# Designing a minibinder for a Halorussus ArsR regulator

The target is an ArsR family transcriptional regulator from Halorussus, or possibly one domain of it. The binding site is mostly helical, bringing together stretches near both ends of the chain, with hydrophobic side chains bordered by charged ones.

Target sequence: MSRDPPHDADGDAPSVERTLRVLAADRRRETLSFLFDYDGDAVAVEELAEEVADGDATERTYQSLHHAHLPKLDDAGIVSYERRDERVSLAGDQSRVEELLAAADTVSN

Starting binder, 64 residues: SDEEFLREFEERMKAALREHGIPDKYVEEYFRKMGRNVVRLAEEYGAEKIFEFVKALLLEKYGP

Modelled complex:
């Protein structure tokens, strides 16, 4: 019988532990930073890849976003990733994620 | 006190990251910049959860 409440999240609201794990990767944090600054509703994954890629790495970045990073962010309830349409947006209010990104930025300085 | 918490938290972090070959100075720099924000995050999200988060961040940047 489980005694810890790691599953008190209602409807895929991200647990703190899951959120923190997905935020440990540089690429996922870069992606989220772009999404928090984006003026539109959803962004095409190709456009996202162009914006976060280093130099000529757009195709590799697209493949890693499409196959790895966006699914992980979607599973964590942080983004809404429409795989068929290849569009991604923040999944509702992500103020917690935004705060944690600020804490992570301290490492990059 | 917050100061005692931060000191103990930082010393635990140094010990954990030494196992991965990460010099104390990188941990010291992180905590110097974060200051009391570590206390606030630990109170809001849980001290052990924030410990693992910061450890993962430092491993990502400086680890193998």
């Amino acid at each position: 019988m489980s005694r810890d409440p790691p599953h008190d999240a209602d409807g895929d609201a991200p647990s703190v532990e899951r959120t923190l794990r997905v935020l440990a990767a540089d690429r996922r944090r870069e992606t989220l930073s772009f999404l928090f600054d984006y003026d539109g509703d959803a962004v095409a994954v190709e456009e996202l890849a162009e914006e976060v890629a280093d130099g000529d790495a757009t195709e590799r970045t697209y493949q890693s976003l499409h196959h790895a990073h966006l699914p992980k962010l979607d599973d964590a309830g942080i983004v809404s990733y429409e795989r068929r349409d290849e569009r991604v947006s923040l999944a509702g209010d992500q103020s917690r994620v935004e705060e944690l990104l600020a804490a992570a930025d301290t490492v990059s300085n | 006190s917050d100061e005692e918490f931060l000191r103990e938290f930082e010393e635990r972090m140094k010990a954990a990251l030494r196992e991965h070959g990460i010099p104390d100075k990188y941990v010291e720099e992180y905590f110097r910049k974060m200051g009391r924000n570590v206390v606030r995050l630990a109170e809001e999200y849980g001290a052990e959860k924030i410990f693992e988060f910061v450890k993962a961040l430092l491993l990502e940047k400086y680890g193998p």

The binder meets the site with its second and third helices. All structures and effects here are computed predictions, with the interface evaluated in a model and nothing measured. Each mutant is built on, and compared with, the best binder so far, called the baseline.

## Along helices 2 and 3

The first mutant combines Met34 to Phe, Leu41 to Tyr and Glu44 to Ala, and predicted binding is reduced. Originally, Met34 rests on the target's Ala103 and Thr106, while Leu41 and Glu44 lie by its Glu99. The mutant cannot be placed reliably, so the cause stays unclear and the baseline stands.

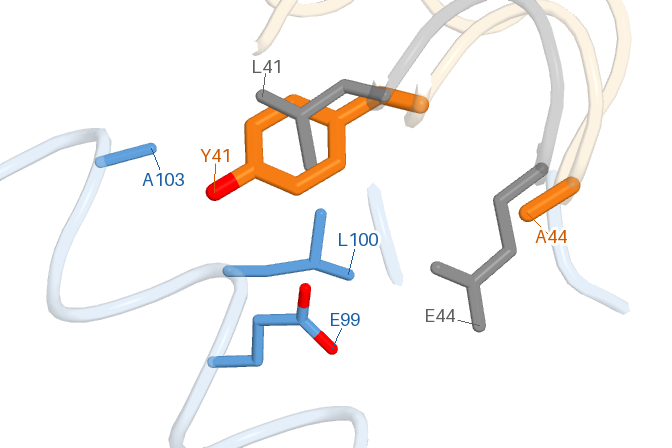
Leu41 to Tyr and Glu44 to Ala near Glu99, Leu100 and Ala103, with old side chains gray, new ones orange and target residues blue. The close-ups each come from a single predicted structure, whose polar contacts are dashed; some don't hold up in repeat predictions, and the text doesn't count them.

Leu57 to Ile is predicted to be neutral. The branched isomer keeps the contacts with the target's Ala104 and Val107, which may be enough, though it no longer reaches Arg29. Leu stays.

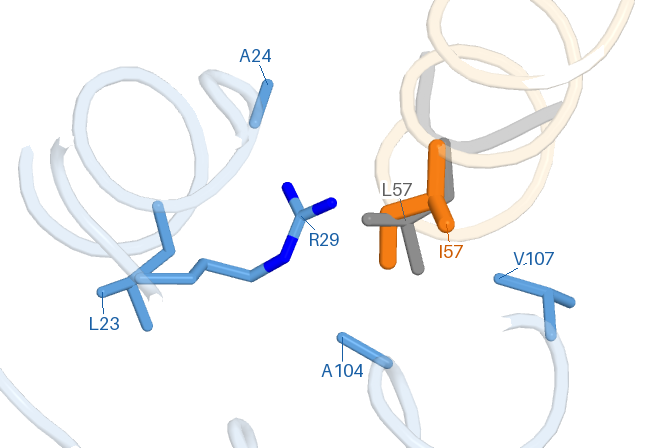
Leu57 to Ile beside the target's Ala24, Arg29, Ala104 and Val107.

Arg40 to Thr is predicted to be tolerated. Arg forms a salt bridge with the target's Glu99, whereas the short Thr makes no lasting contact. That bridge apparently adds little, but with no gain, Arg remains.

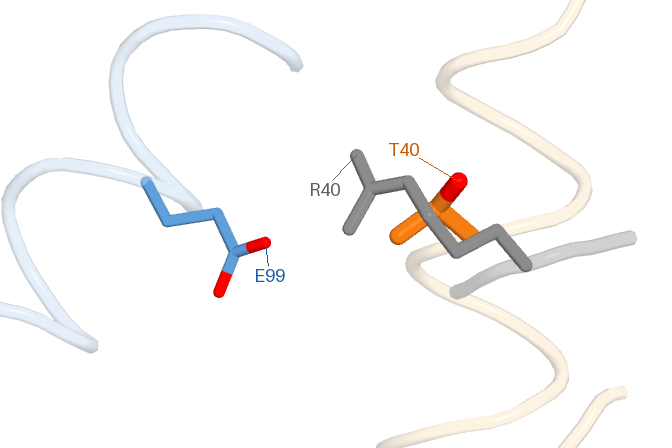
Arg40 to Thr with the target's Glu99.

Changing Tyr30 to Asn improves predicted binding. Tyr lies against the target's Thr106 and Val107, while Asn only grazes Val107. The binder's Met34 now reaches Val107 instead of Ala103, and its Glu60 gains a hydrogen bond to the backbone of target Asp26. Removing the bulky ring may let the helices settle better. This becomes the baseline.

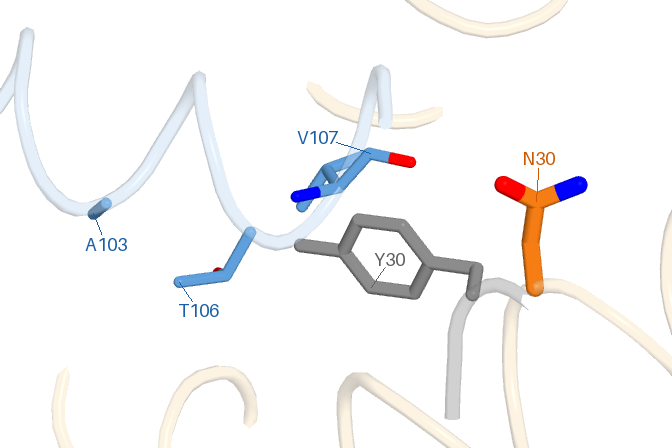
Tyr30 to Asn near the target's Ala103, Thr106 and Val107.

Phe53 to Leu is predicted to be severely damaging and is discarded. Phe sits on the target's Leu20 and Leu23, and with Leu no dependable binding arrangement emerges. The smaller side chain probably covers this hydrophobic patch poorly.

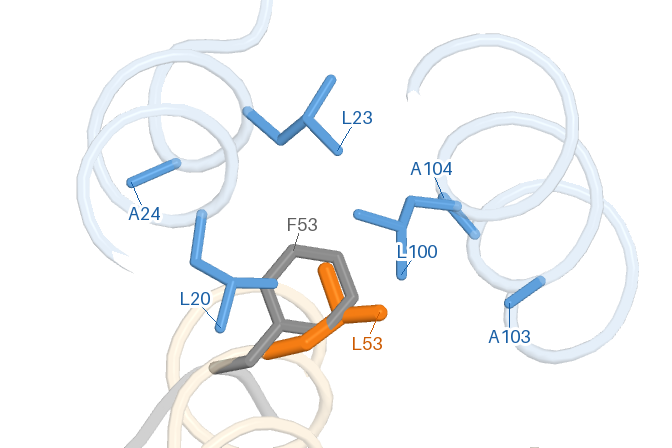
Phe53 to Leu among the target's Leu20, Leu23, Leu100 and Ala104.

## The margins of the interface

With Ala42 to Arg, Glu43 to Leu and Lys61 to Leu, the design is expected to be a weaker binder. Positions 42 and 43 have little or no target contact in either form. Lys61, however, hydrogen-bonds to the backbone of the target's Ser108 and Asn109, which a Leu side chain cannot do. The binder docks differently, with Leu61 brushing target Ser15 and Val16. The lost bonds may be responsible, though three residues change at once. None is kept.

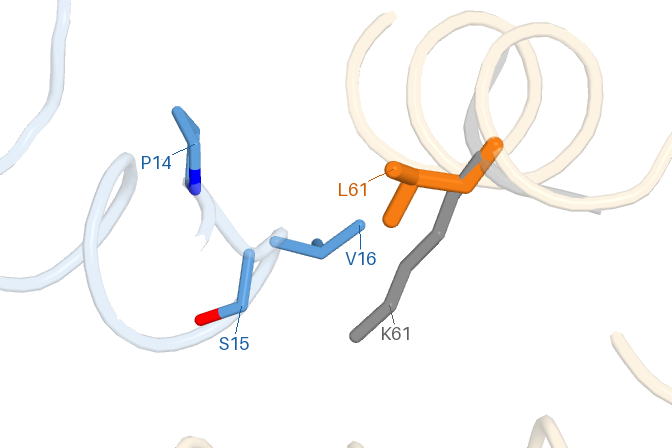
Lys61 to Leu near the target's Pro14, Ser15 and Val16, with the old binder laid onto the new pose.

Phe51 to Met leaves predicted binding unchanged. Phe has no consistent target contact and Met only skims the target's Met1, suggesting a position outside the main interface. Phe is retained.

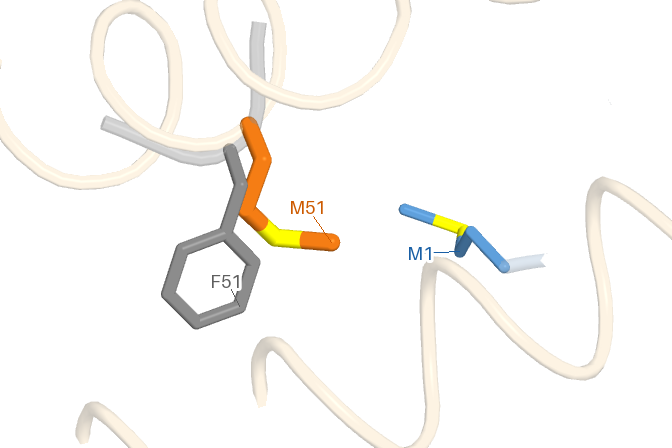
Phe51 to Met with the target's Met1.

Together, Asn37 to Glu and Glu44 to Arg are predicted to be advantageous. Position 37 stays marginal, trading a light touch on the target's Thr106 for one on Ala103. At position 44, a negative charge beside the target's acidic Glu99 gives way to a salt bridge. Turning repulsion into attraction is the likelier explanation, although neither mutation is tested alone. Both enter the baseline.

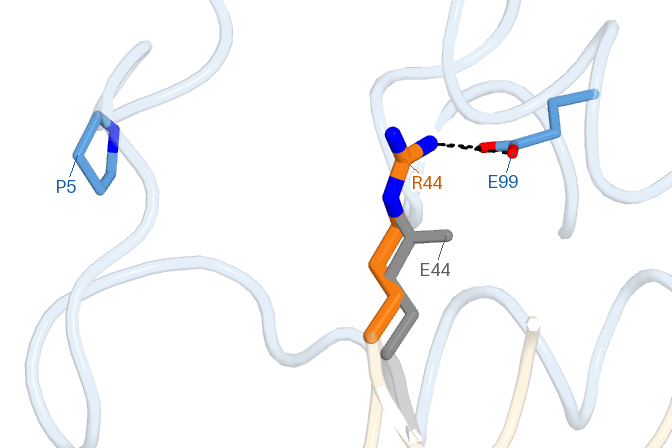
Glu44 to Arg with the target's Pro5 and Glu99.

## Helix 3 and the target's leucines

Pairing Leu57 to Met with Glu60 to Gln sharply reduces predicted binding. Met keeps Leu's contacts with the target's Ala104 and Val107 and adds Ala24 and Arg29. Gln preserves Glu's backbone hydrogen bond to target Asp26 while removing a like-charge pairing. The binder's Tyr45 loses touch with target Arg96, but the contacts hardly explain so large a drop. The pair is set aside.

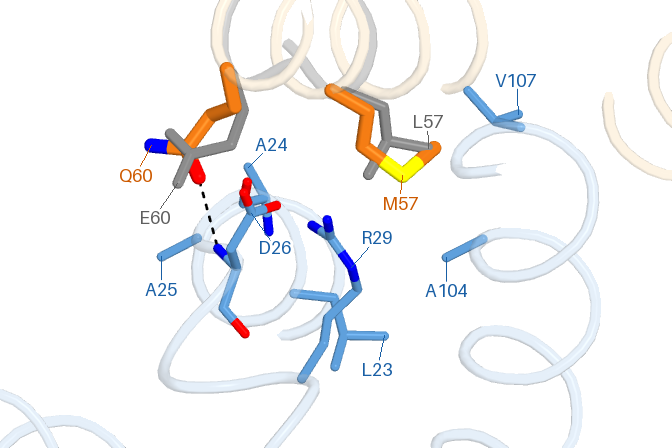
Leu57 to Met and Glu60 to Gln near the target's Ala24, Asp26, Arg29 and Val107.

The combination of Arg44 to His, Phe53 to Ile and Glu60 to His is predicted to be strongly deleterious. It replaces the residues that engage the target's Glu99, Leu20 and Leu23, and Asp26, respectively. No trustworthy complex results, so the loss cannot be apportioned. The baseline holds.

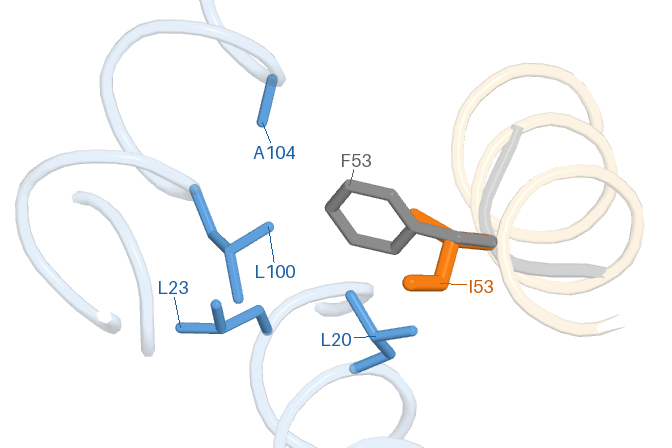
Phe53 to Ile near the target's Leu20 and Leu23, with the mutant laid onto the earlier pose.

Phe53 to Leu on the current baseline is expected to give a far weaker binder. This time the complex can be examined: Leu touches the target's Leu20 but misses Leu23, and binder Glu60 loses its hydrogen bond to target Asp26. The ring's reach seems to matter, and Phe stays.

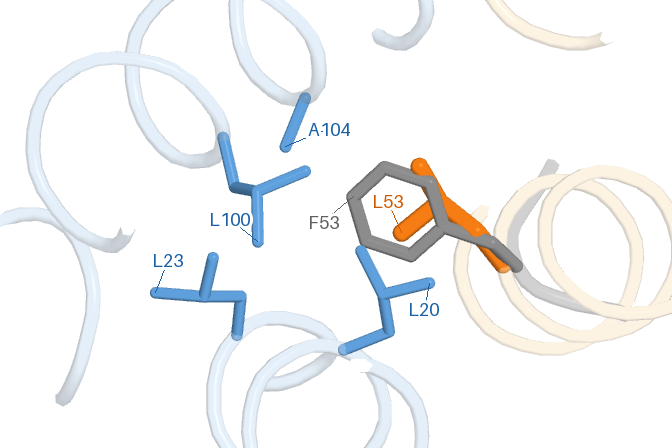
Phe53 to Leu beside the target's Leu20, Leu23, Leu100 and Ala104.

## Around the target's Val107 and Leu20

Met34 to Tyr is predicted to be damaging. Both side chains contact the target's Val107, but the binder shows changes elsewhere. Phe53 and Leu57 gain contacts, while Leu58 leaves target Val107, Tyr45 leaves target Arg96, and Glu60 loses its backbone hydrogen bond. In these surroundings the rigid ring may be awkward to accommodate, and Met is kept.

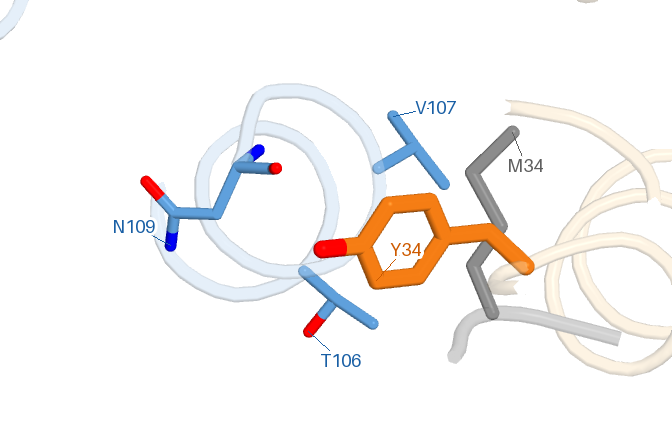
Met34 to Tyr near the target's Thr106, Val107 and Asn109.

Asn30 to Met is predicted to be beneficial. Where Asn scarcely reaches the target's Val107, Met settles against it, and binder Met34 picks up target Thr106. A slim, flexible hydrophobic chain plausibly covers the valine without the bulk of the original Tyr. Met30 joins the baseline.

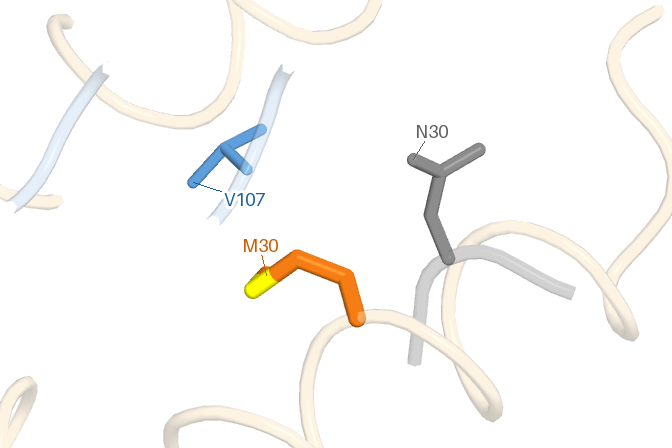
Asn30 to Met with the target's Val107.

Predicted binding is greatly reduced by Lys33 to Gln, Met34 to Tyr and Phe53 to Leu together. In the baseline, Lys33 lightly touches the target's Thr106 and Asn109, Met34 lies on Thr106 and Val107, and Phe53 covers Leu20 and Leu23. The mutant's placement is uncertain and it is dropped. Given its earlier results, Leu53 alone could account for this.

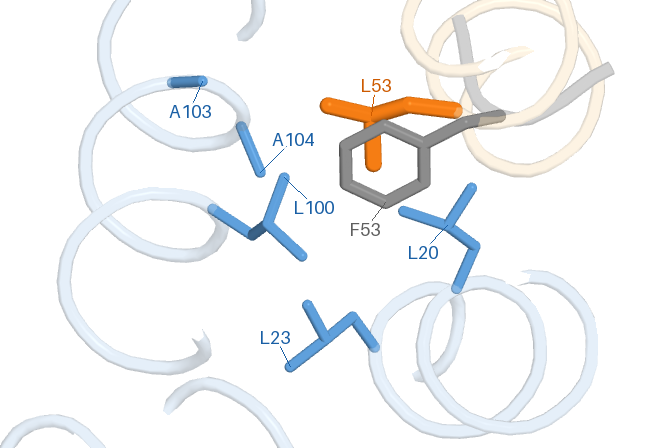
Phe53 to Leu amid the target's Leu20, Leu23, Ala103 and Ala104.

Met30 to Tyr with Lys49 to Ala is predicted to be highly deleterious. Tyr spreads from the target's Val107 onto Thr106, and binder Met34 loses its own Val107 contact. Ala49 touches target Glu17, whereas Lys skims Ala13, Val16 and Leu20. Crowding by Tyr30 would fit the earlier gain from removing it, but Ala49 may contribute too. Neither is adopted here.

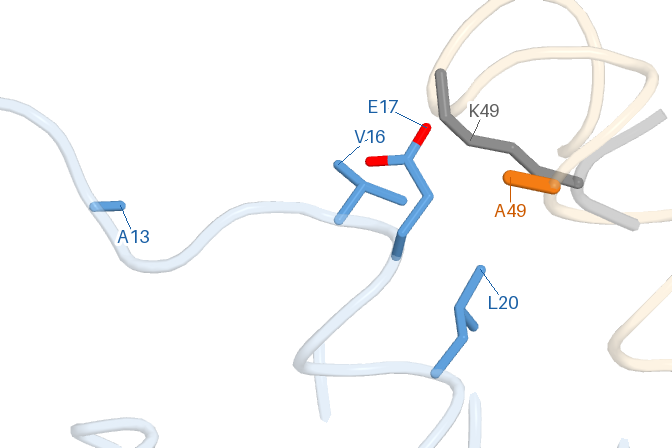
Lys49 to Ala near the target's Ala13, Val16, Glu17 and Leu20.

Phe53 to Leu alone, now alongside Met30, is again predicted to be very damaging. Leu holds the target's Leu20 and gives up Leu23. A new salt bridge from binder Lys49 to target Glu17 does not compensate, and Phe remains.

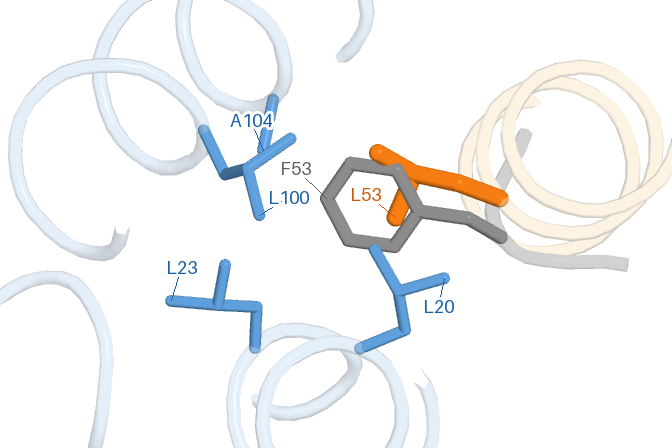
Phe53 to Leu with the target's Leu20, Leu23, Leu100 and Ala104.

The mutant with Met34 to Tyr, Val38 to Leu and Lys49 to Ala is expected to be a stronger binder. Tyr keeps Met's contacts with the target's Thr106 and Val107, and also reaches Asn109, hydrogen-bonding to its backbone. Leu38 just meets Val107, where Val made no stable contact, and Ala49 again lies on target Glu17.

The binder also shifts. Its Leu41 and Tyr45 move onto target Ala103, with Leu41 reaching Val107 too, while Arg40 loses its bridge to target Glu99. Since Tyr34 alone was unfavorable on an earlier baseline, its fit probably depends on its neighbors and this shift. All three mutations are kept, with no individual credit possible.

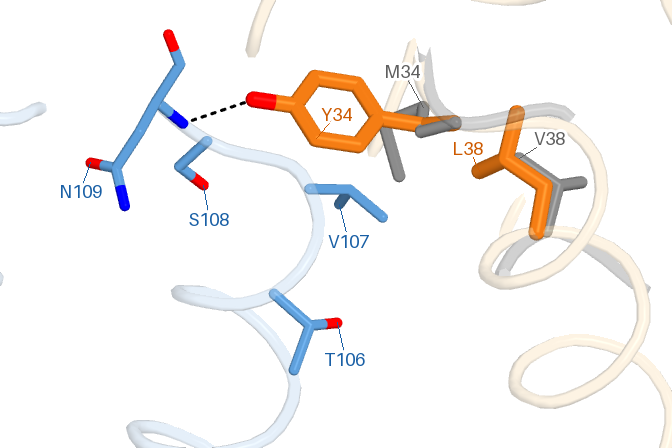
Met34 to Tyr and Val38 to Leu near the target's Thr106 through Asn109, with the old binder laid onto the new pose.

## What this target wants

That last mutant is the best overall, with a confidently modelled interface and much better predicted binding than the start. It differs from the start at Met30, Tyr34, Glu37, Leu38, Arg44 and Ala49.

Final binder: SDEEFLREFEERMKAALREHGIPDKYVEEMFRKYGRELVRLAERYGAEAIFEFVKALLLEKYGP

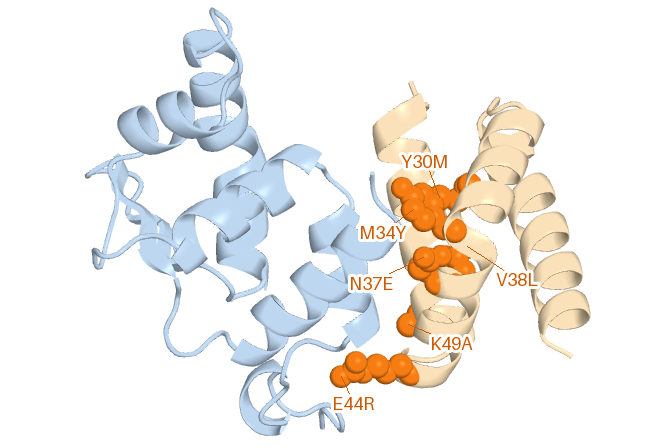
The final complex, with the target pale blue, the binder pale orange and side chains that differ from the start as orange spheres.

The predictions favor a hydrophobic center built on binder Phe53, which ends up against the target's Leu20, Ala24, Ala104 and Val107. Around Val107 they favor flexible Met at binder position 30, supported by Leu41, with Tyr34 favored only in the combination that includes Leu38 and Ala49. Position 57 accepts Leu or Ile.

At the edges, the favored design puts positively charged Arg44 and hydrogen-bonding Tyr45 opposite the target's Glu99, and acidic Glu60 opposite its Arg28. Binder positions 40 and 51 appear more forgiving.

The predictions argue against Leu at position 53 above all, and also against Tyr at 30, Met57 paired with Gln60, and probably an acidic residue at 44.